# A helical minibinder against a FliG C-terminal domain protein

This site posed the problem of covering a long hydrophobic surface bordered by charge. Its helices offered leucine, isoleucine, methionine and phenylalanine side chains, with acids and lysines close by that are costly to strip of water without a partner. The target was a flagellar motor switch protein FliG C-terminal domain-containing protein from Candidatus Woesebacteria.

Target sequence: MNGDSKKVKFEDLDLFSLLRLEHLSPEKKAERIAEIQAIVMNNFFLDDLAKLLSEEDMKKFDNLAKDPAKSGELEEFLRSKVPELDRIIFEKMLTAKREIVRQNIKTRLDINEKESGDRDVQTNKQRMDALAQEKEKLEKILSSIETDDWETASNLIVTL

Starting 77-residue binder: MKTKREKRLKNLQGAISDWQKIYVAMFEILLTGGSPDSLKKSKTRKELRKEILKELKKLAKTDPKARAAYEKFKKSF

Here is the predicted structure of the unmutated complex.
Amino acid sequence: MNGDSKKVKFEDLDLFSLLRLEHLSPEKKAERIAEIQAIVMNNFFLDDLAKLLSEEDMKKFDNLAKDPAKSGELEEFLRSKVPELDRIIFEKMLTAKREIVRQNIKTRLDINEKESGDRDVQTNKQRMDALAQEKEKLEKILSSIETDDWETASNLIVTL
Amino acid sequence: MKTKREKRLKNLQGAISDWQKIYVAMFEILLTGGSPDSLKKSKTRKELRKEILKELKKLAKTDPKARAAYEKFKKSF
């Protein structure tokens, strides 16, 4: 399996490499991971869980959640009602990872477009040519992400 | 004056803190490019915890933040 595949799997790619943030200290990377984890888990328990539980079960969850002493009972209840709990949360994190990378590329495109509209920049042919080349690369990265082609996307991202 | 959402979030932080540690470790693996295939196939909490430890230990060889996550997770249970 691993030795025969030439394709790059998105889940195996390092987020900080995909964001061109590999230079951050381990402490800064850990802070970023904690931020992402908090957002994903909060959205899951506040929004997604209501889609997985009946109204009755959601009420019971909310009542159990009010009492920290019932943490074990809350976990048992939730796992009994959502057998795939861990896998579902994992998939939510994978989705968040993908979206973070996609939004980063969109932000780079927005910055490129804003700079291309600057009157001082527009009189500089060398700068305008560089911006056009960057835009083409960013658009190809974004298109590759949209078609789940991470071999192309990751190969282009490392040249940013 | 807090919203219903903010109040629920505060309650959750107290209620799920101990078992949330599995998910923090899972996120470390996923975000640093560790191999998640065995995690996705785990069917029990005990099996999942075992696979998380195994994968974090591999990442810890070369990644200081993964080393810290491994030691923290190892001590959590």

All structures and binding outcomes here were model predictions, with nothing measured experimentally. Each step was compared with the parent sequence, the best design up to then. Target residues are labelled as such, and all others belong to the binder.

## The two ends of helix 1

Step 1, p.Leu9Met/p.Thr32Arg, scored below the parent sequence and was dropped. Met9 lay against target Asn42 and Leu46 just as leucine had, and Arg32, like threonine, only grazed the target. Farther off, Lys65 lost target Phe16 and Ile33, but the contacts gave no clear explanation.

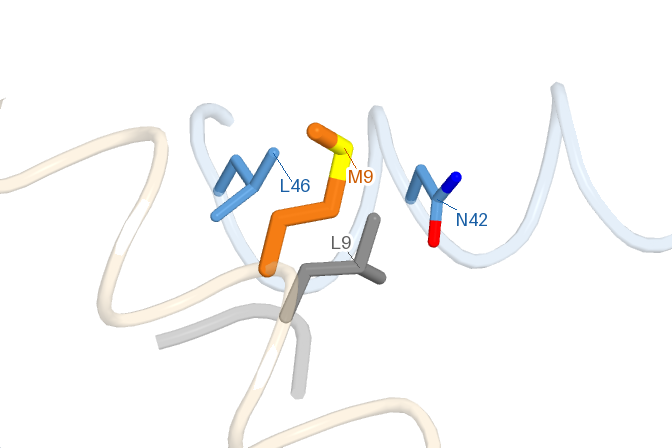
The p.Leu9Met substitution beside target Asn42 and Leu46, with the old side chain gray, the new one orange and target residues blue. These views use one predicted model apiece and draw its polar contacts as dashes; the text goes by what most predictions agree on, which may be fewer bonds.

In step 2, p.Leu12Met/p.Lys40Glu also scored below the parent sequence. Leu12 had rested on target Phe45, Leu46 and Phe61, whereas methionine kept only Phe61. In helix 2, Lys40 had paired with target Glu11 and leaned on target Phe90; glutamate did neither, and the binder shifted. Poorer packing or charge repulsion could have been responsible.

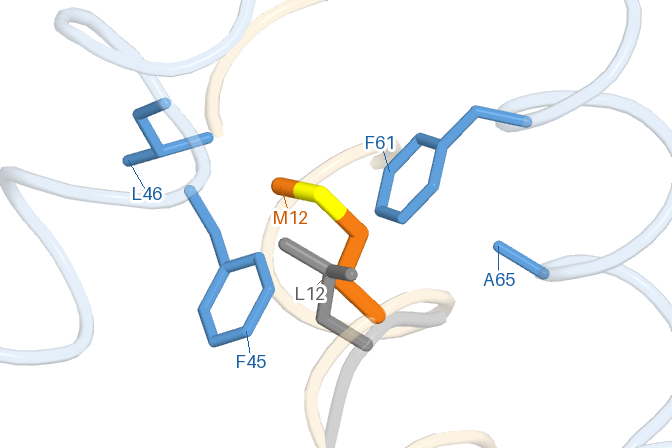
The p.Leu12Met substitution with target Phe45, Leu46, Phe61 and Ala65.

Step 3 made p.Phe27Leu/p.Thr32Arg, which scored far above the parent sequence and replaced it. Phe27 had contacted target Gln37, Met41, Ile89 and Met93. Leucine exchanged target Met41 and Ile89 for Ile36 and Val40, while Arg32 settled against target Ile33 and Tyr23 gained a hydrogen bond to target Arg79. The smaller side chain at 27 may have seated the helix better, though Arg32, previously paired differently, could also have contributed.

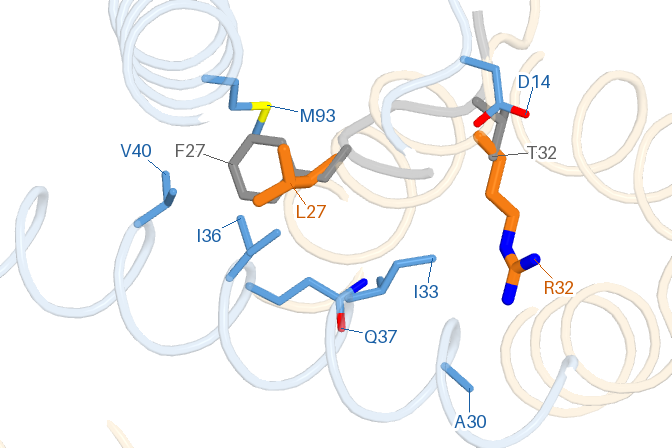
The p.Phe27Leu/p.Thr32Arg substitutions near target Ile33, Ile36, Gln37, Val40 and Met93.

## Around position 31, and across to helix 3

With p.Leu31Ile alone, step 4 was far less likely to bind, by the model. Leu31 had nestled among target Leu15, Ile33, Ile36 and Lys97, with a backbone-to-backbone hydrogen bond to that Leu15. Isoleucine kept the bond and reached target Phe16, but lost target Ile36 and Lys97. Since the two residues are isomers, this pocket appeared to select for shape as well as hydrophobicity.

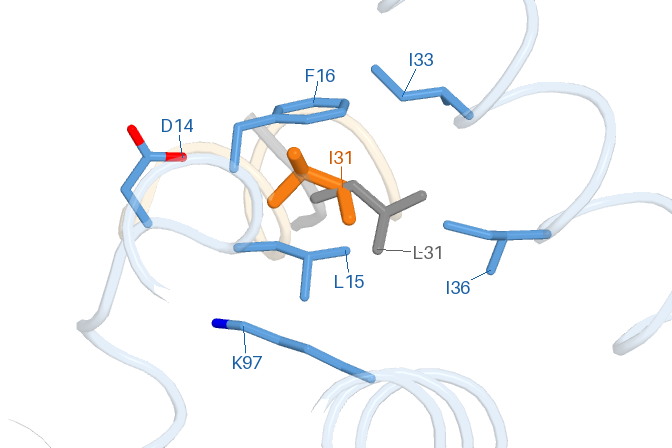
The p.Leu31Ile substitution among target Leu15, Phe16, Ile33, Ile36 and Lys97.

Step 5, p.Val24Ala/p.Arg45Ala, scored far below the parent sequence, and the model could not place the binder reliably. Val24 had lain against target Gln37, and Arg45, in helix 3, had formed a salt bridge with target Glu75. Either truncation might have mattered.

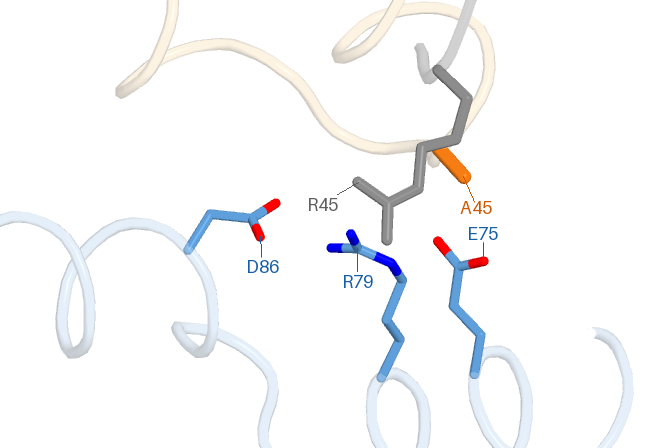
The p.Arg45Ala substitution near target Glu75, Arg79 and Asp86.

For step 6, p.Leu31Glu/p.Arg45Gln was far less likely to bind, by the model. The binder docked differently: Glu31 had no stable partner, and Gln45 lay by target Glu35 and Ala38 instead of Glu75. A carboxylate would be expected to suit the hydrophobic pocket poorly, but the salt bridge had gone too.

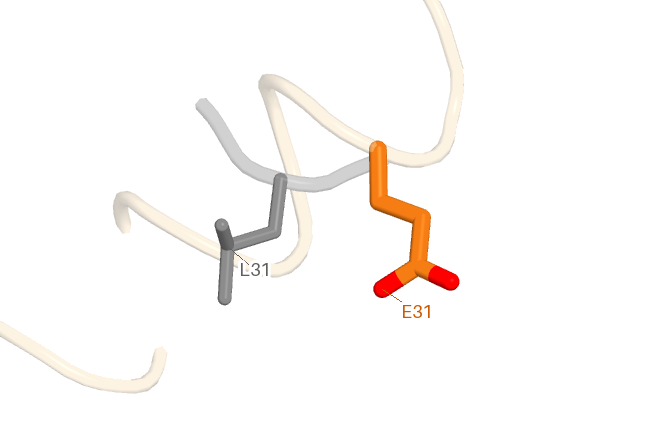
The p.Leu31Glu substitution, with the old binder laid onto the new pose and no target residue near enough to draw.

The pair in step 7, p.Ile16Tyr/p.Leu31Met, scored far below the parent sequence. Tyr16 retained isoleucine's contact with target Phe45 but not with target Leu74. Met31 preserved the backbone bond and most of the packing, yet, like isoleucine at that position, missed target Ile36. That shared loss was suggestive, although the tyrosine confounded it.

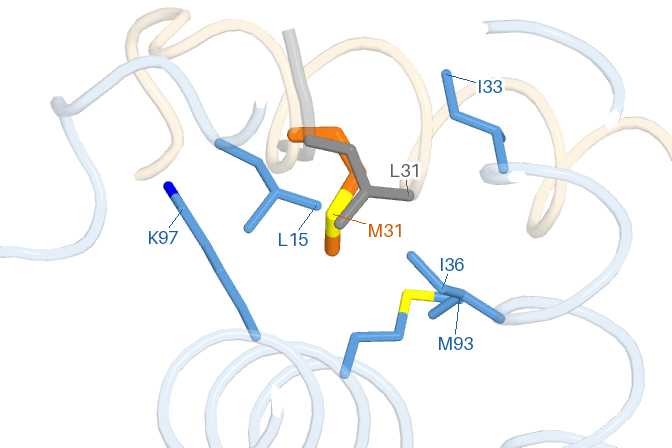
The p.Leu31Met substitution among target Leu15, Ile33, Ile36, Met93 and Lys97.

Step 8 introduced p.Ala15Leu/p.Leu30Ala and scored far below the parent sequence, with no trustworthy placement. Ala15 had sat against target Ala65, where leucine may have been too large. Leu30 had spanned target Glu11, Phe90, Met93, Leu94 and Lys97, a surface alanine could hardly cover.

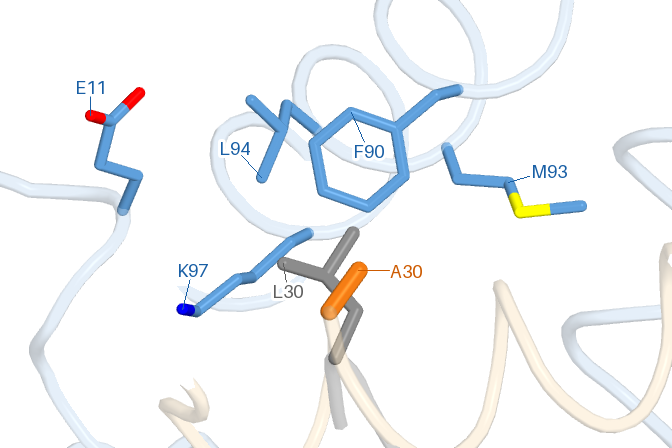
The p.Leu30Ala substitution with target Glu11, Phe90, Met93, Leu94 and Lys97.

## The hydrophobic face and the loops

In step 9, p.Leu9Met/p.Trp19Leu was more likely to bind, by the model, and became the parent sequence. Met9 simply kept the contact with target Leu46. Trp19 had covered target Phe45, Leu74, Glu75 and Leu78, while leucine held only Phe45 and Glu75. Tyr23 lost its bond to target Arg79 but reached target Phe45, and Val24 reached target Met41. Removing the bulky indole perhaps let these neighbours settle, though neither substitution was tested alone.

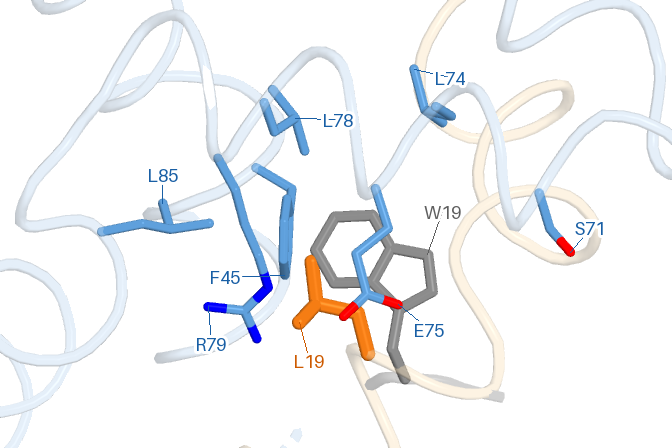
The p.Trp19Leu substitution near target Phe45, Leu74, Glu75 and Leu78.

Step 10, p.Leu31Asn/p.Leu48Asn, scored far below the parent sequence and yielded no dependable complex. Leu48 had only brushed target Asp86, so a polar amide in the pocket of Leu31 seemed the likelier cause. An effect of Asn48 on the binder's own fold remained possible.

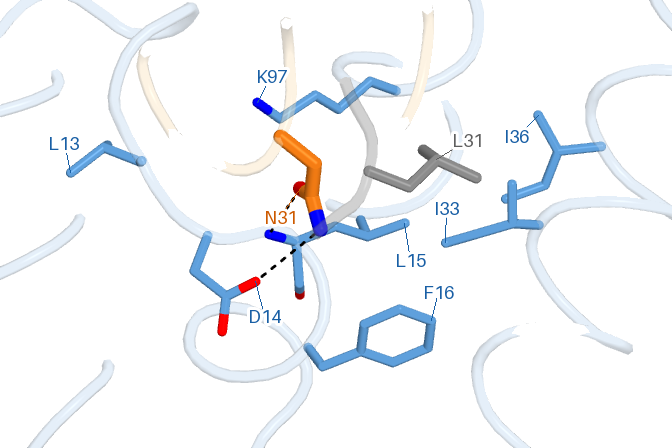
The p.Leu31Asn substitution among target Leu15, Ile33, Ile36 and Lys97.

The loop substitutions of step 11, p.Gly34Leu/p.Asp63Ser, left the design far less likely to bind, by the model. Gly34 had skimmed target Glu11 and Asp12, and Asp63 target Pro26. Neither replacement held a contact, and Pro64 and Lys65 came away from the target. Glycine and aspartate often shape turns, so the cost may have been conformational.

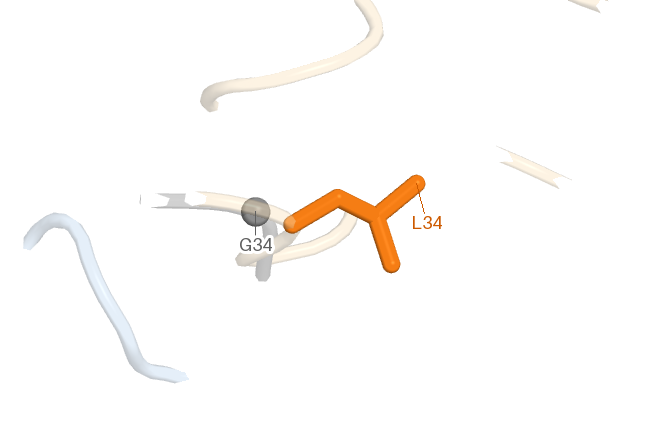
The p.Gly34Leu substitution, with no target residue close enough to show.

## The polar rim

Step 12 brought p.Arg5Asn/p.Arg8Ala, which scored far below the parent sequence. At the start of helix 1, Arg5 had formed a salt bridge with target Asp47 and Arg8 with target Asp62, both also lying across target Leu46. The short, neutral replacements made no lasting contact, suggesting that this edge needed reach, positive charge or both.

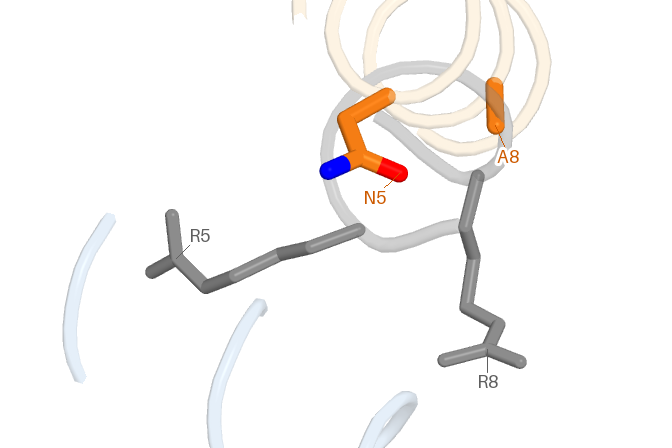
The p.Arg5Asn/p.Arg8Ala substitutions, with the old binder laid onto the new pose and no target residue within drawing distance.

By the model, step 13, p.Glu28Gln/p.Lys40Ala, was far less likely to bind. Gln28 rested on target Ile33, which glutamate had only grazed. Ala40 still touched target Phe90 but could not pair with target Glu11. That salt bridge had also vanished in step 2, making it a plausible, though never isolated, cause.

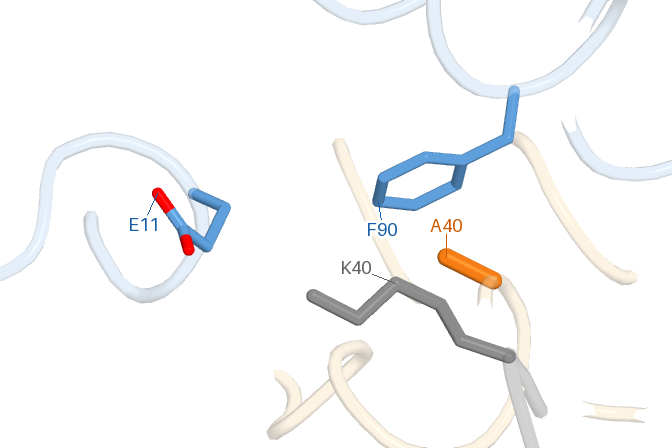
The p.Lys40Ala substitution beside target Glu11 and Phe90.

Step 14, p.Asn11Gln, scored above the parent sequence and was carried forward. Asn11 had contacted target Ala65 and Lys66, whereas glutamine scarcely met Ala65. Elsewhere, Met9 gained target Phe45 and Asp18 a backbone hydrogen bond to target Ser71, while other packing was lost. The contacts did not explain the gain; glutamine's greater helix propensity might.

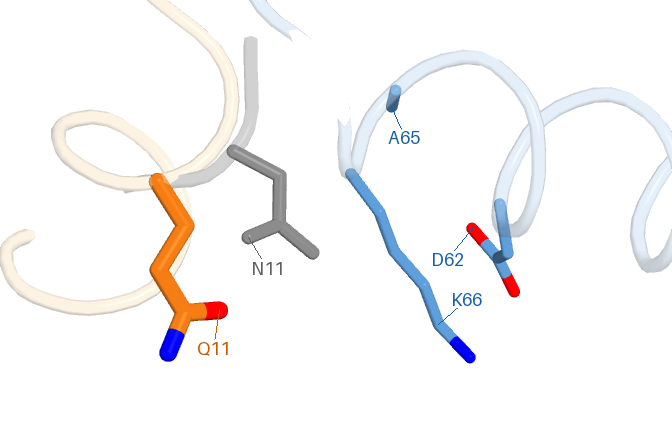
The p.Asn11Gln substitution near target Asp62, Ala65 and Lys66.

In step 15, p.Ile16Leu/p.Leu39Ile scored below the parent sequence. Leu16 kept target Phe45 and added target Leu74, but Leu19 lost the target Leu78 contact it had by then acquired. Position 39, in helix 2, stayed clear of the target either way, so any effect there was presumably internal.

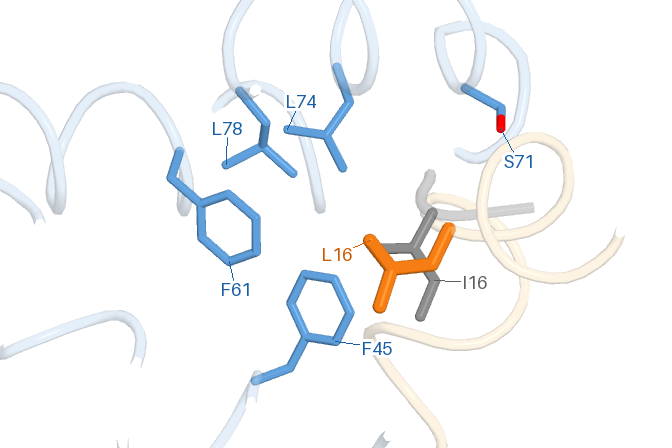
The p.Ile16Leu substitution among target Phe45, Phe61, Leu74 and Leu78.

Step 16, p.Gln11Tyr/p.Arg45His, was far less likely to bind, by the model. Tyr11 lay more fully on target Ala65 than glutamine had, but the shorter, largely neutral His45 lost the salt bridge to target Glu75. Leu19 also left target Phe45 and Leu78. The result fitted a need for arginine at 45 without clearing the tyrosine.

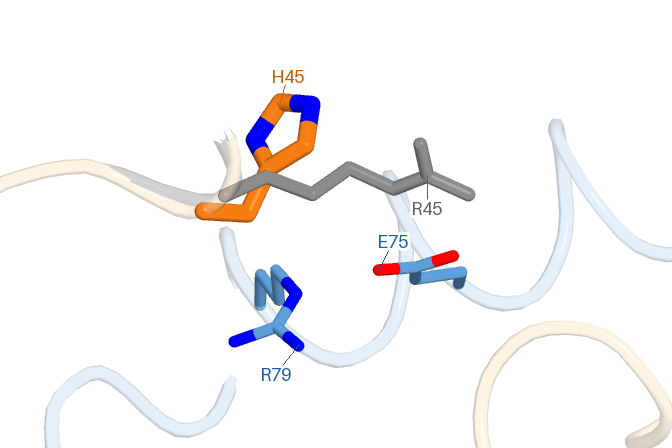
The p.Arg45His substitution near target Glu75 and Arg79.

With p.Arg5Glu/p.Asp18Thr, step 17 scored far below the parent sequence. Thr18 still hydrogen-bonded to target Ser71 and removed a negative charge near target Glu75. Glu5, however, lost arginine's hydrogen bond to target Asn43 and its salt bridge to target Asp47, and only skimmed target Leu46. The charge reversal seemed the likelier culprit.

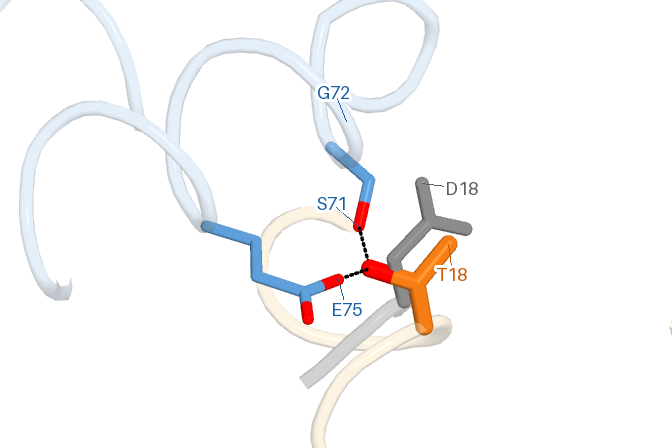
The p.Asp18Thr substitution beside target Ser71, Gly72 and Glu75.

## The whole interface

The best design came from step 14 and carried p.Leu9Met/p.Asn11Gln/p.Trp19Leu/p.Phe27Leu/p.Thr32Arg. It scored far above the starting binder, with a confidently predicted interface.

Final sequence: MKTKREKRMKQLQGAISDLQKIYVAMLEILLRGGSPDSLKKSKTRKELRKEILKELKKLAKTDPKARAAYEKFKKSF

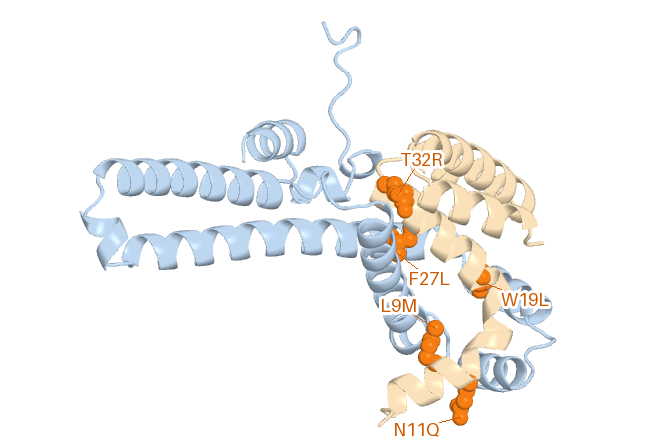
The final complex, with the target pale blue, the binder pale orange and side chains that differ from the start as orange spheres.

The predictions favored a continuous hydrophobic face on helix 1. Met9, Leu12, Ile16 and Leu19 covered the region around target Phe45, Tyr23 lay on target Met41 and Ile89 while bonding to target Asp86, and Leu27 and Leu30 flanked target Met93. Leucine in place of the aromatics at 19 and 27 accompanied higher scores, in each case with a second substitution. The clearest preference was for leucine at 31, where even isoleucine was predicted to bind far less well.

Around that face, the predictions favored long, positive side chains opposite the target's acids: Arg5 for target Asp47, Arg8 for target Asp62, Lys40 for target Glu11 and Arg45 for target Glu75. They also preferred glutamine to asparagine at 11. The changes to avoid, inferred mostly from paired substitutions, were neutralizing or reversing those charges, placing polar groups at 31, shrinking Val24 or Leu30, enlarging Ala15, and disturbing the loops at Gly34 and Asp63.